Antibody variants against a bacterial polymerase beta nucleotidyltransferase domain protein

Target sequence: MESLITKEKIQEIADKIAKAYKPKKIILFGSWAWGKPNKNSDADLFIIKDENKSQIEMMREVDRILCDRDIPVDILVYKPEQLEKRKTLGDPFILKIINSGKVLYEY

Starting antibody Fv: VH: QVQLQQPGAELVKPGASVKLSCKASGYTDDVFLINWVKQRPGQGLEWIGNIDTDVFRTHYNEKFKNKATLTVDTSSSTAYMQLSSLTSDDSAVYYCANVLPGLSYWGQGTLVTVSA VL: DIVMTQAAPSVPVTPGESVSISCRSSKSLEEYFGIILLYWFLQRPGQSPQLLIYRVSDRFSGVPDRFSGSGSGTAFTLRISRVEAEDVGVYYCLQRSATSSTFGAGTKLELK

The predicted pose of the binder on its target:
């Protein structure tokens, strides 16, 4: 069963993450932020959370919070220090997210 | 110093698959985007795709989406590229590389020869 | 998505002369905080590519100052002043975007 992806549904998902996970920031990236999304486009969320866990463990926790979601969502979770390192190293993926992404939540 | 180690050559038959390795030695936090590059004999460089070794996110050149699969084994600090359904057009040198502003690490390349 | 064109497949040069190698993109390259991720590589025969220039104009460590890069938008240039015999090889431009990278077809620098 396929649900229609909308910016309103994406914001609802970000709000659910914000309430349950309490991250520092949630940034929408990808086609929904800077492109022309279609019905097959995932909602891409970049989450900044200061937590003593691996990135994979943090991504799994967010996936668990969203277990009942009815739209496809891609999740990336970075610690603040990991984000700063990637910015300093000039990772073009991270640079685009920070430069062109849409902030959906900020603590 | 970071080095990317690749086997020198692979001889394979048409229709088969091959899995190319790229082992990082002296691994540091700044070796996290492994790019794969194809070069046919006497021809130019062609970007295949990359993989982020921290989060396993991949990006592919559309031309190679159905040819190449990128993976990583963090326990061995080794990135892999699997090439499927090999043809003579797949005969080439394949490099792995980590290239960022001010940073460039390249393997020596693996020569893949597809012959009957 | 983005095509990188190096219109000259080869450029003959006499040692001591200066030469320019052009690279054009099919679209203006993405800019992040005023930075364009455009690179120049040299590949000598039998070797892996080596980085010369990153971010359009920044020389990589150990690259002589006779190599310089410039450009913006869709047009980029590598300039080599006072060419030396060891500068022979194929020069590639590379663009890096968030999700893809594209090489130009290469320009071979040849001694006359």
């Amino acid at each position: 069963m396929e649900s229609l992806i909308t910016k309103e549904k994406i914001q609802e998902i970000a709000d659910k993450i914000a309430k349950a996970y309490k991250p520092k920031k949630i940034i929408l990236f990808g086609s929904w932020a800077w492109g022309k999304p279609n019905k097959n486009s995932d909602a891409d969320l970049f989450i900044i959370k200061d937590e003593n866990k691996s990135q994979i463990e943090m991504m799994r926790e967010v996936d668990r919070i969203l277990c009942d979601r009815d739209i496809p969502v891609d999740i990336l979770v970075y610690k603040p220090e990991q984000l700063e390192k990637r910015k300093t190293l000039g990772d073009p993926f991270i640079l685009k997210i920070i430069n062109s992404g849409k902030v959906l939540y900020e603590y | 110093q970071v080095q990317l180690q690749q086997p020198g050559a692979e001889l394979v038959k048409p229709g088969a698959s091959v899995k190319l390795s790229c082992k990082a030695s002296g691994y540091t936090d700044d070796v996290f985007l492994i790019n794969w590059v194809k070069q046919r004999p006497g021809q130019g460089l062609e970007w295949i795709g990359n993989i982020d070794t921290d989060v396993f996110r991949t990006h592919y050149n559309e031309k190679f989406k159905n040819k190449a699969t990128l993976t990583v084994d963090t326990s061995s600090s080794t990135a892999y590229m699997q090439l499927s359904s090999l043809t003579s057009d797949d005969s080439a040198v394949y490099y792995c590389a980590n290239v960022l502003p001010g940073l460039s690490y390249w393997g020596q390349g693996t020569l893949v020869t597809v012959s009957a | 998505d983005i095509v990188m064109t190096q219109a000259a497949p080869s450029v003959p040069v006499t040692p001591g002369e200066s030469v320019s190698i052009s690279c054009r993109s099919s679209k203006s390259l993405e800019e992040y905080f005023g930075i364009i991720l455009l690179y120049w590589f040299l590949q000598r025969p039998g070797q892996s590519p080596q980085l010369l220039i990153y971010r359009v104009s920044d020389r990589f460590s150990g690259v002589p100052d006779r190599f310089s890069g410039s450009g913006s938008g869709t047009a980029f240039t590598l300039r080599i002043s006072r060419v030396e015999a060891e500068d022979v090889g194929v020069y590639y431009c590379l663009q890096r975007s968030a999700t893809s990278s594209t090489f130009g077809a290469g320009t071979k620098l040849e001694l006359k």

The site spans a target strand (L76 to Y78), the helices running between Q82 and S100, and the G90–D91 loop that links them, with Q55 nearby. It mixes hydrophobic side chains such as L89, P92, F93 and L95 with the charges of K85, R86, D91 and K96. At the start, the heavy chain (HC) holds R86 between HC D52 and HC D54 and also covers L89 and F93, while the light chain (LC) covers P92 to N99.

Numbering is sequential along each chain, and residues without an HC or LC label belong to the target. The structures are models, so every effect on binding described here is a prediction, not a measurement. Each variant is built on and compared with the incumbent, the best design so far.

HC D52E + HC V55T + LC F33V ranks lower than the starting design. In CDR-H2, the longer glutamate keeps the salt bridge to R86 and remains near the like charge of D91, while the threonine meets L76 instead of Q55. In CDR-L1, LC F33 lay across L95, I98 and N99, whereas valine only grazes N99. That lost cover is a plausible cost, which new polar bonds to K85 and Q82 do not offset.

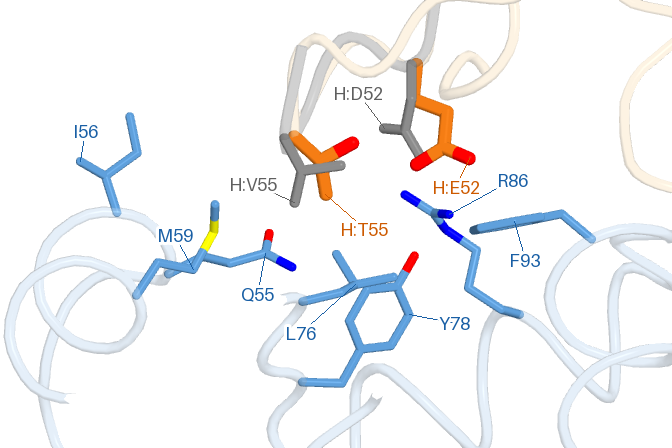
HC D52E and HC V55T near Q55, L76 and R86, with old side chains gray, new ones orange and target residues blue. Dashes in these pictures mark polar contacts in a single prediction; the description keeps to bonds found in a majority of the models.

HC R57I + LC Y32L + LC S97F scores level with the incumbent, which stays. The CDR-H2 isoleucine trades contact with F93 for L76, and LC T99 picks up F93. In CDR-L1, leucine keeps the tyrosine's contacts with L95 and K96 and adds N99, suggesting that an aromatic ring is optional here. Position 97, in CDR-L3, only brushes P92 with either side chain.

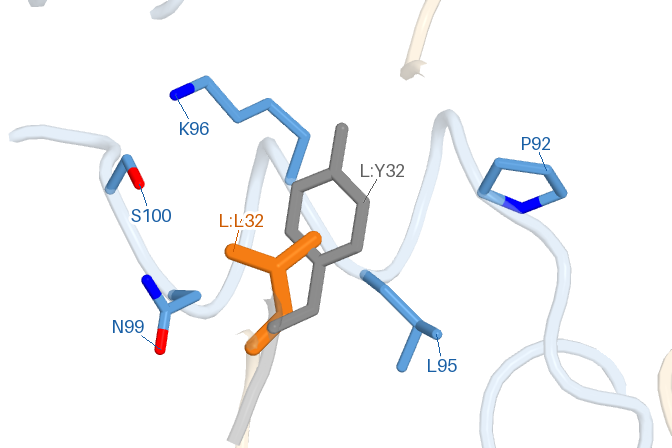
LC Y32L beside L95, K96 and N99.

HC L103I + LC L37I is predicted to bind more tightly and becomes the incumbent. Both changes move a side-chain branch closer to the backbone. HC I103, in CDR-H3, now just reaches L89, and LC I37, in CDR-L1, rests on P92 as leucine did. LC R96 gains a salt bridge to D91, although HC D30 leaves L89 and LC A98 leaves F93. A subtly better fit around the target loop may be responsible, but neither change can be credited alone.

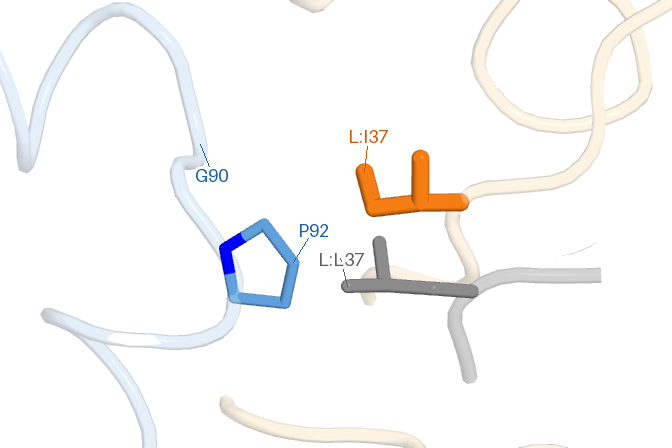
LC L37I next to G90 and P92.

With HC R57Y + LC A98V, computed binding goes down. The tyrosine keeps F93 but exchanges the arginine's contact with target F29 for L76, which HC V55 then loses. The CDR-L3 valine adds F93 to the existing K96 contact. These modest trades do not clearly explain the decline.

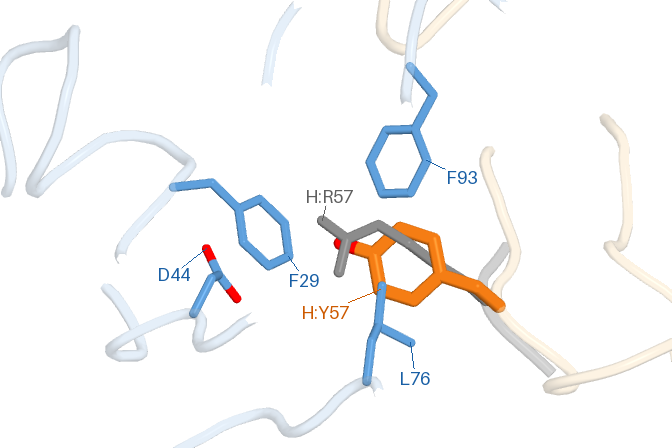
HC R57Y among target F29, L76 and F93.

HC D52P + HC I103Y scores below the incumbent. There, HC D52 accepts a hydrogen bond from Y78 and pairs with R86, and proline can do neither. The tyrosine makes fuller contact with L89 and backbone hydrogen bonds appear elsewhere, but the bridge from LC R96 to D91 goes. Removing the aspartate's polar interactions is a likely cost.

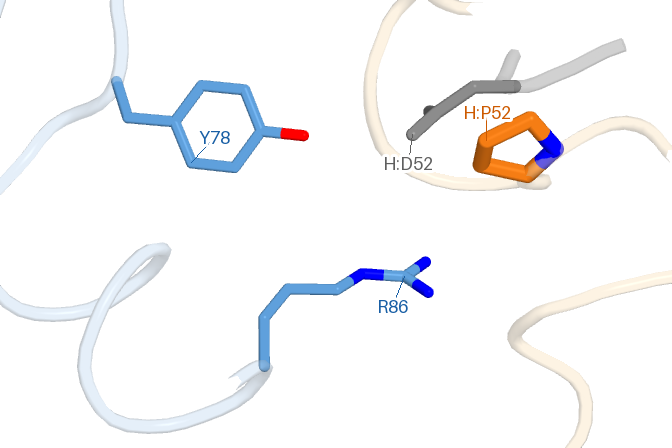
HC D52P beside Y78 and R86.

LC I37H + LC S97Y ranks far lower, and the complex cannot be modeled reliably. Both positions previously faced P92, the isoleucine closely and the serine marginally. A polar histidine may suit the proline ring poorly, especially since an aromatic residue at LC 97 was tolerated earlier, but there are no dependable contacts to check this against.

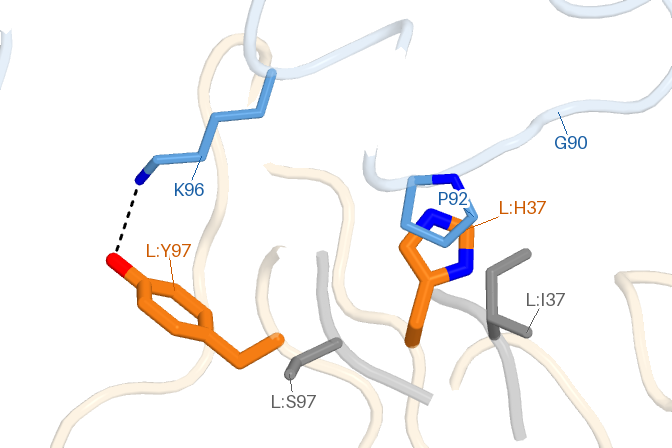
LC I37H and LC S97Y with G90, P92 and K96.

HC R57W + HC H59Y + LC E30L is predicted to bind more weakly. Both new CDR-H2 rings keep contact with F93, but tryptophan loses the arginine's reach to target F29. In CDR-L1, leucine gives up the glutamate's salt bridge to K96 and finds no lasting partner. The larger rings thus add no new partner to compensate for either loss.

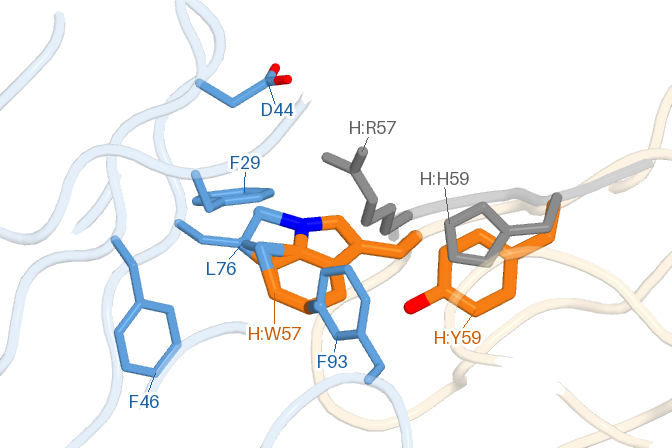
HC R57W and HC H59Y near target F29, L76 and F93.

Computed binding also goes down with HC D29M + HC D52E. Position 29, in CDR-H1, only skims K85 before and after, though methionine removes a negative charge near that lysine. HC E52 preserves the bonds to Y78 and R86 but comes close to D91. The extra length may bring some repulsion, although aspartate also sits near D91 in some models.

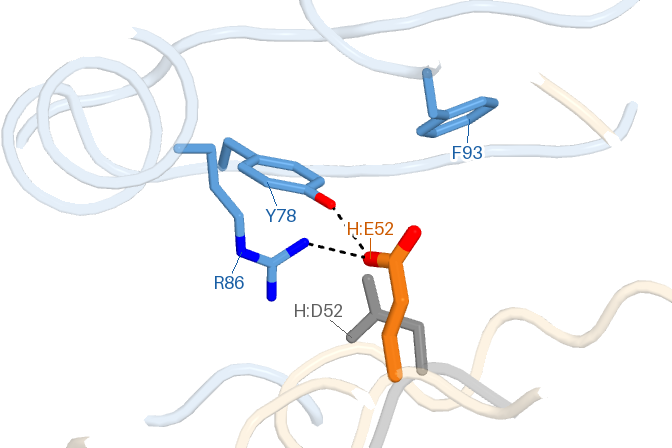
HC D52E with Y78, R86 and F93.

HC V55E + HC F56M + LC Y32W ranks about even and is not carried forward. The glutamate keeps L76 and Y78 and hydrogen-bonds to the latter, but drops Q55. The neighboring methionine loses the phenylalanine's contact with target I56. Tryptophan extends the LC 32 footprint to P92, while LC R96 loses its bridge to D91. Gains and losses appear to cancel.

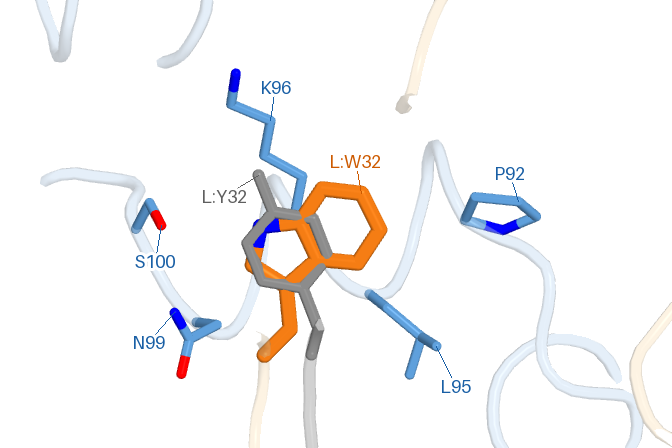
LC Y32W alongside P92, L95, K96 and N99.

HC V31E + HC L100R + LC I35P scores far below the incumbent. In CDR-H1, the valine's nonpolar contact with K85 and R86 gives way to a salt bridge with R86. The CDR-H3 arginine brings a bulky charge to a position that only skirts L89. The proline loses a light touch on L95, and LC Y32 and LC F33 also come away from that leucine. Proline may distort CDR-L1, uncovering a hydrophobic patch that the new salt bridge cannot replace.

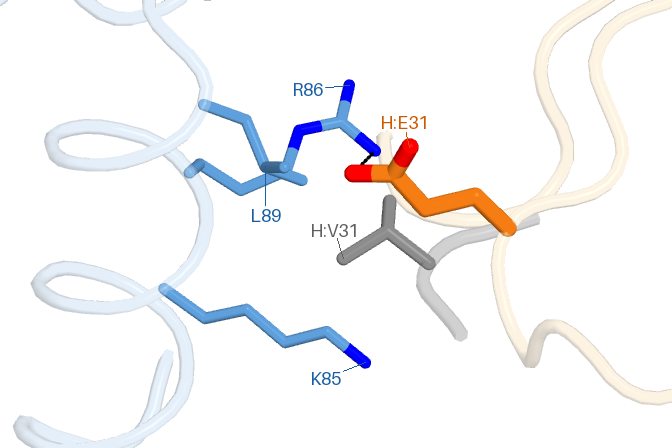
HC V31E near K85, R86 and L89.

For HC D52S + HC D54L + HC F56I, computed binding goes down sharply, and no trustworthy bound arrangement emerges. The replaced residues supplied the bond to Y78, the contact with target I56 and the salt bridges to R86. Stripping both acids from around that arginine is a plausible cause, though their separate contributions remain unresolved.

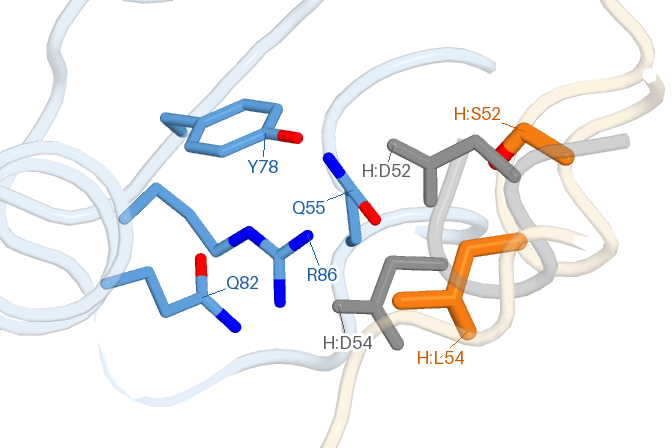
HC D54L and HC D52S with Q55, Y78, Q82 and R86.

HC D29E + LC E30G + LC F33L ranks lower. The longer HC acid now reaches K85 and forms a salt bridge, but glycine forfeits the one to K96. Leucine at LC 33 loses I98 and only grazes L95 and N99. As with valine, a smaller aliphatic side chain seems unable to span the helix surface that phenylalanine covers.

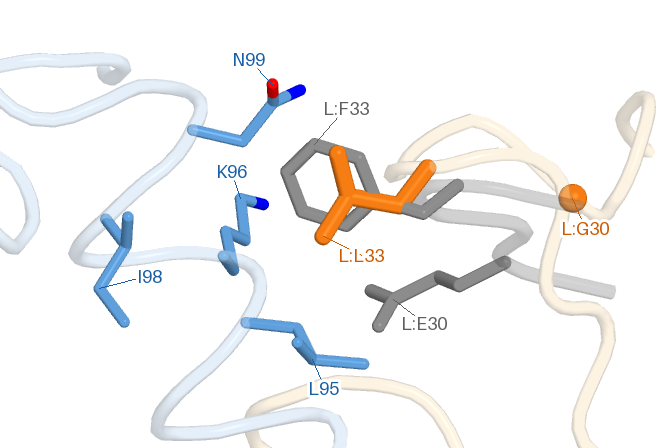
LC F33L and LC E30G beside L95, K96, I98 and N99.

HC F56G + LC E30P + LC I37L leaves computed binding about unchanged, and the incumbent stays. Glycine drops target I56, proline drops the K96 salt bridge, and leucine still meets P92. LC R96 disengages from D91 and P92, and HC V55 from L76, while HC D30 regains L89. The contacts do not explain why so much loss is tolerated, but the result cautions against blaming earlier declines on the K96 bridge alone.

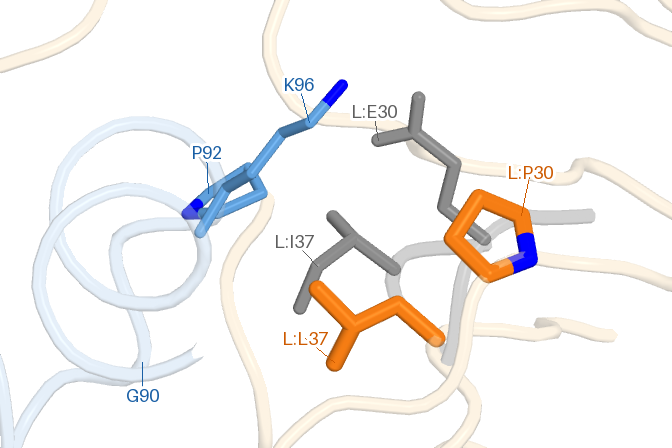
LC I37L and LC E30P near G90, P92 and K96.

HC D54R + HC P101R + LC S97V is predicted to bind far more weakly, and the antibody's placement becomes uncertain. One arginine replaces an acid paired with R86, and the other replaces the compact CDR-H3 proline against L89. The valine occupies a position only marginally in contact with P92. Charge repulsion and crowding are reasonable suspects, but remain inferences.

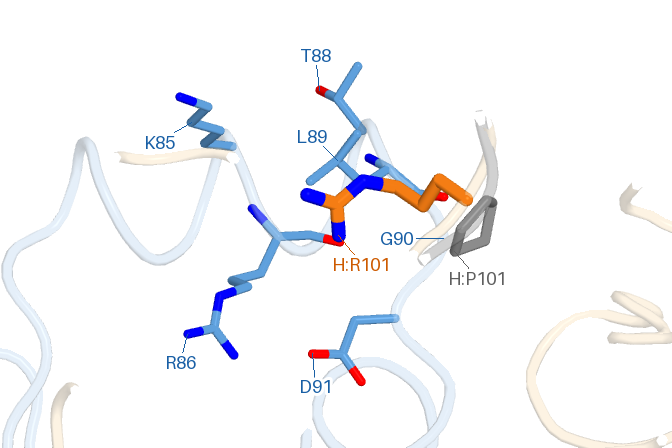
HC P101R near R86, L89 and D91, with the variant laid onto the earlier design's pose.

HC L100G + HC P101N + LC R96M ranks higher and is the new incumbent. Asparagine keeps the proline's contact with L89, hydrogen-bonds to the T88 backbone and forms a backbone-to-backbone bond with L89. Unlike proline, it has a backbone NH to donate, and the adjacent glycine, still just touching L89, may help the loop adjust. The CDR-L3 methionine gives up the D91 salt bridge and most contact with P92, while LC A98 regains F93. The new hydrogen bonds offer the likeliest explanation, though no change is isolated.

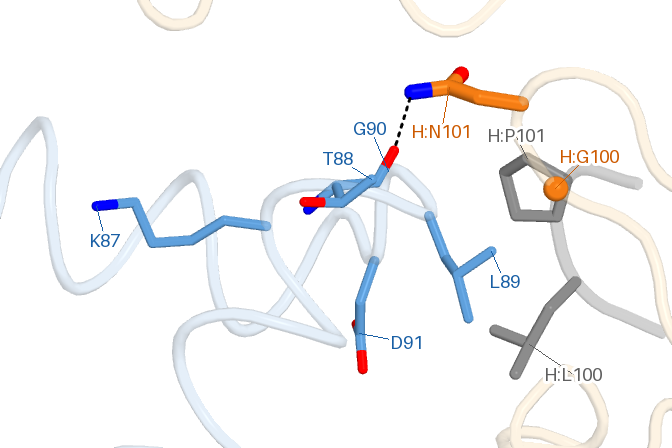
HC P101N and HC L100G along T88, L89, G90 and D91.

With HC I103F + LC F33Y + LC M96K, computed binding goes down steeply. Phenylalanine meets L89 as isoleucine now does, and lysine, like methionine, only brushes P92. The tyrosine hydrogen-bonds to the I98 backbone and keeps I98 and N99, but leaves L95. HC D52 also loses its bond to Y78. These losses may matter, but do not obviously account for so large a drop.

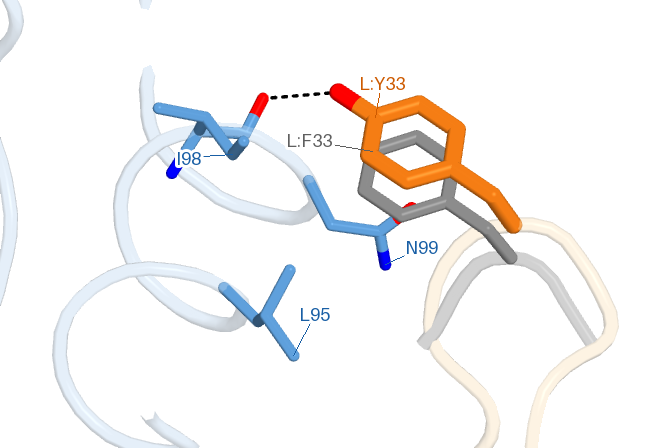
LC F33Y with L95, I98 and N99.

HC F32E + HC D54Y + LC Y32L scores above the incumbent and replaces it. In CDR-H1, glutamate keeps the phenylalanine's contacts with R86 and L89, exchanges D91 for K85 and makes a backbone hydrogen bond with R86. An acid plausibly suits this basic stretch. HC Y54 surrenders a salt bridge to R86 but lies against Q55, Y78 and Q82, while HC D52 still pairs with the arginine. HC L33 gains L89, and LC A98 loses F93. LC L32 retains the tyrosine's partners and appeared earlier in a neutral variant, so the HC changes are the more likely source of the gain.

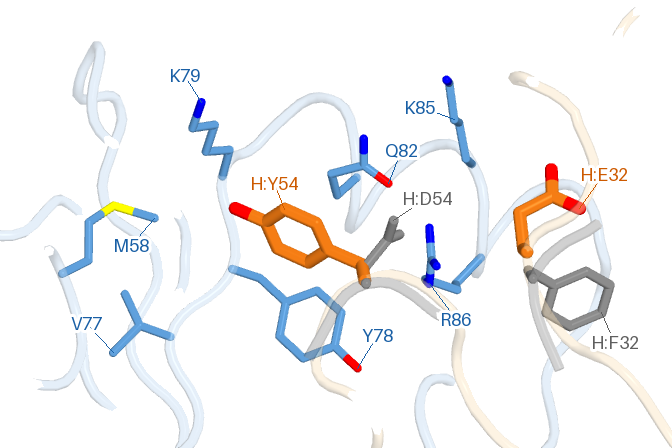
HC D54Y and HC F32E among Y78, Q82, K85 and R86.

This is the best design overall, ranking far above the start with a confidently modeled interface. It carries HC F32E + HC D54Y + HC L100G + HC P101N + HC L103I and LC Y32L + LC L37I + LC R96M.

Final antibody Fv: VH: QVQLQQPGAELVKPGASVKLSCKASGYTDDVELINWVKQRPGQGLEWIGNIDTYVFRTHYNEKFKNKATLTVDTSSSTAYMQLSSLTSDDSAVYYCANVGNGISYWGQGTLVTVSA VL: DIVMTQAAPSVPVTPGESVSISCRSSKSLEELFGIIILYWFLQRPGQSPQLLIYRVSDRFSGVPDRFSGSGSGTAFTLRISRVEAEDVGVYYCLQMSATSSTFGAGTKLELK

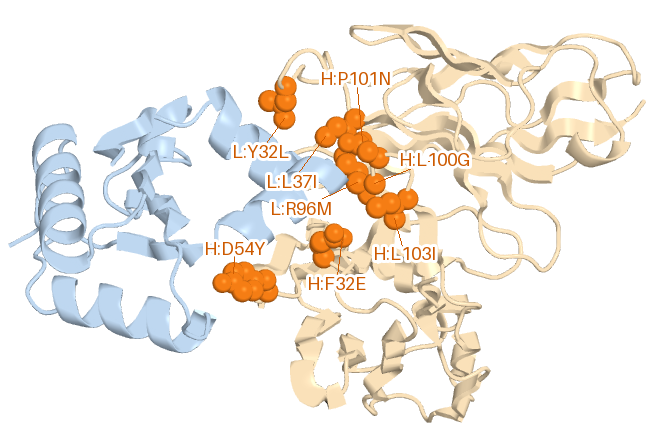
The whole final complex, with the target pale blue, the antibody pale orange and side chains that differ from the start as orange spheres.

Against this target, the predictions favor aspartate at HC 52 to engage Y78 and R86, since every variant replacing it ranks lower. With that anchor kept, they favor tyrosine at HC 54 over Q55, Y78 and Q82, and glutamate at HC 32 beside K85 and R86. Around L89, they favor glycine and asparagine at HC 100 and 101, which together allow bonding to the target backbone, and isoleucine at HC 103. HC R57 and HC H59 cover F93, with the arginine also pairing with D91 in the final model. On the light chain, the preference is for phenylalanine at LC 33 across L95, I98 and N99, and an aliphatic residue at LC 37 against P92. LC 32 accepts leucine or an aromatic ring, and the salt bridges from LC 30 and LC 96 appear dispensable in some settings.

The changes to avoid, each judged only in combination with others, are removing both acids at HC 52 and 54, arginine at HC 54, 100 or 101, aromatic rings at HC 57 or 103, proline at LC 35, histidine at LC 37, and anything that uncovers L95. An added salt bridge repeatedly fails to rescue computed binding when that hydrophobic contact is weakened.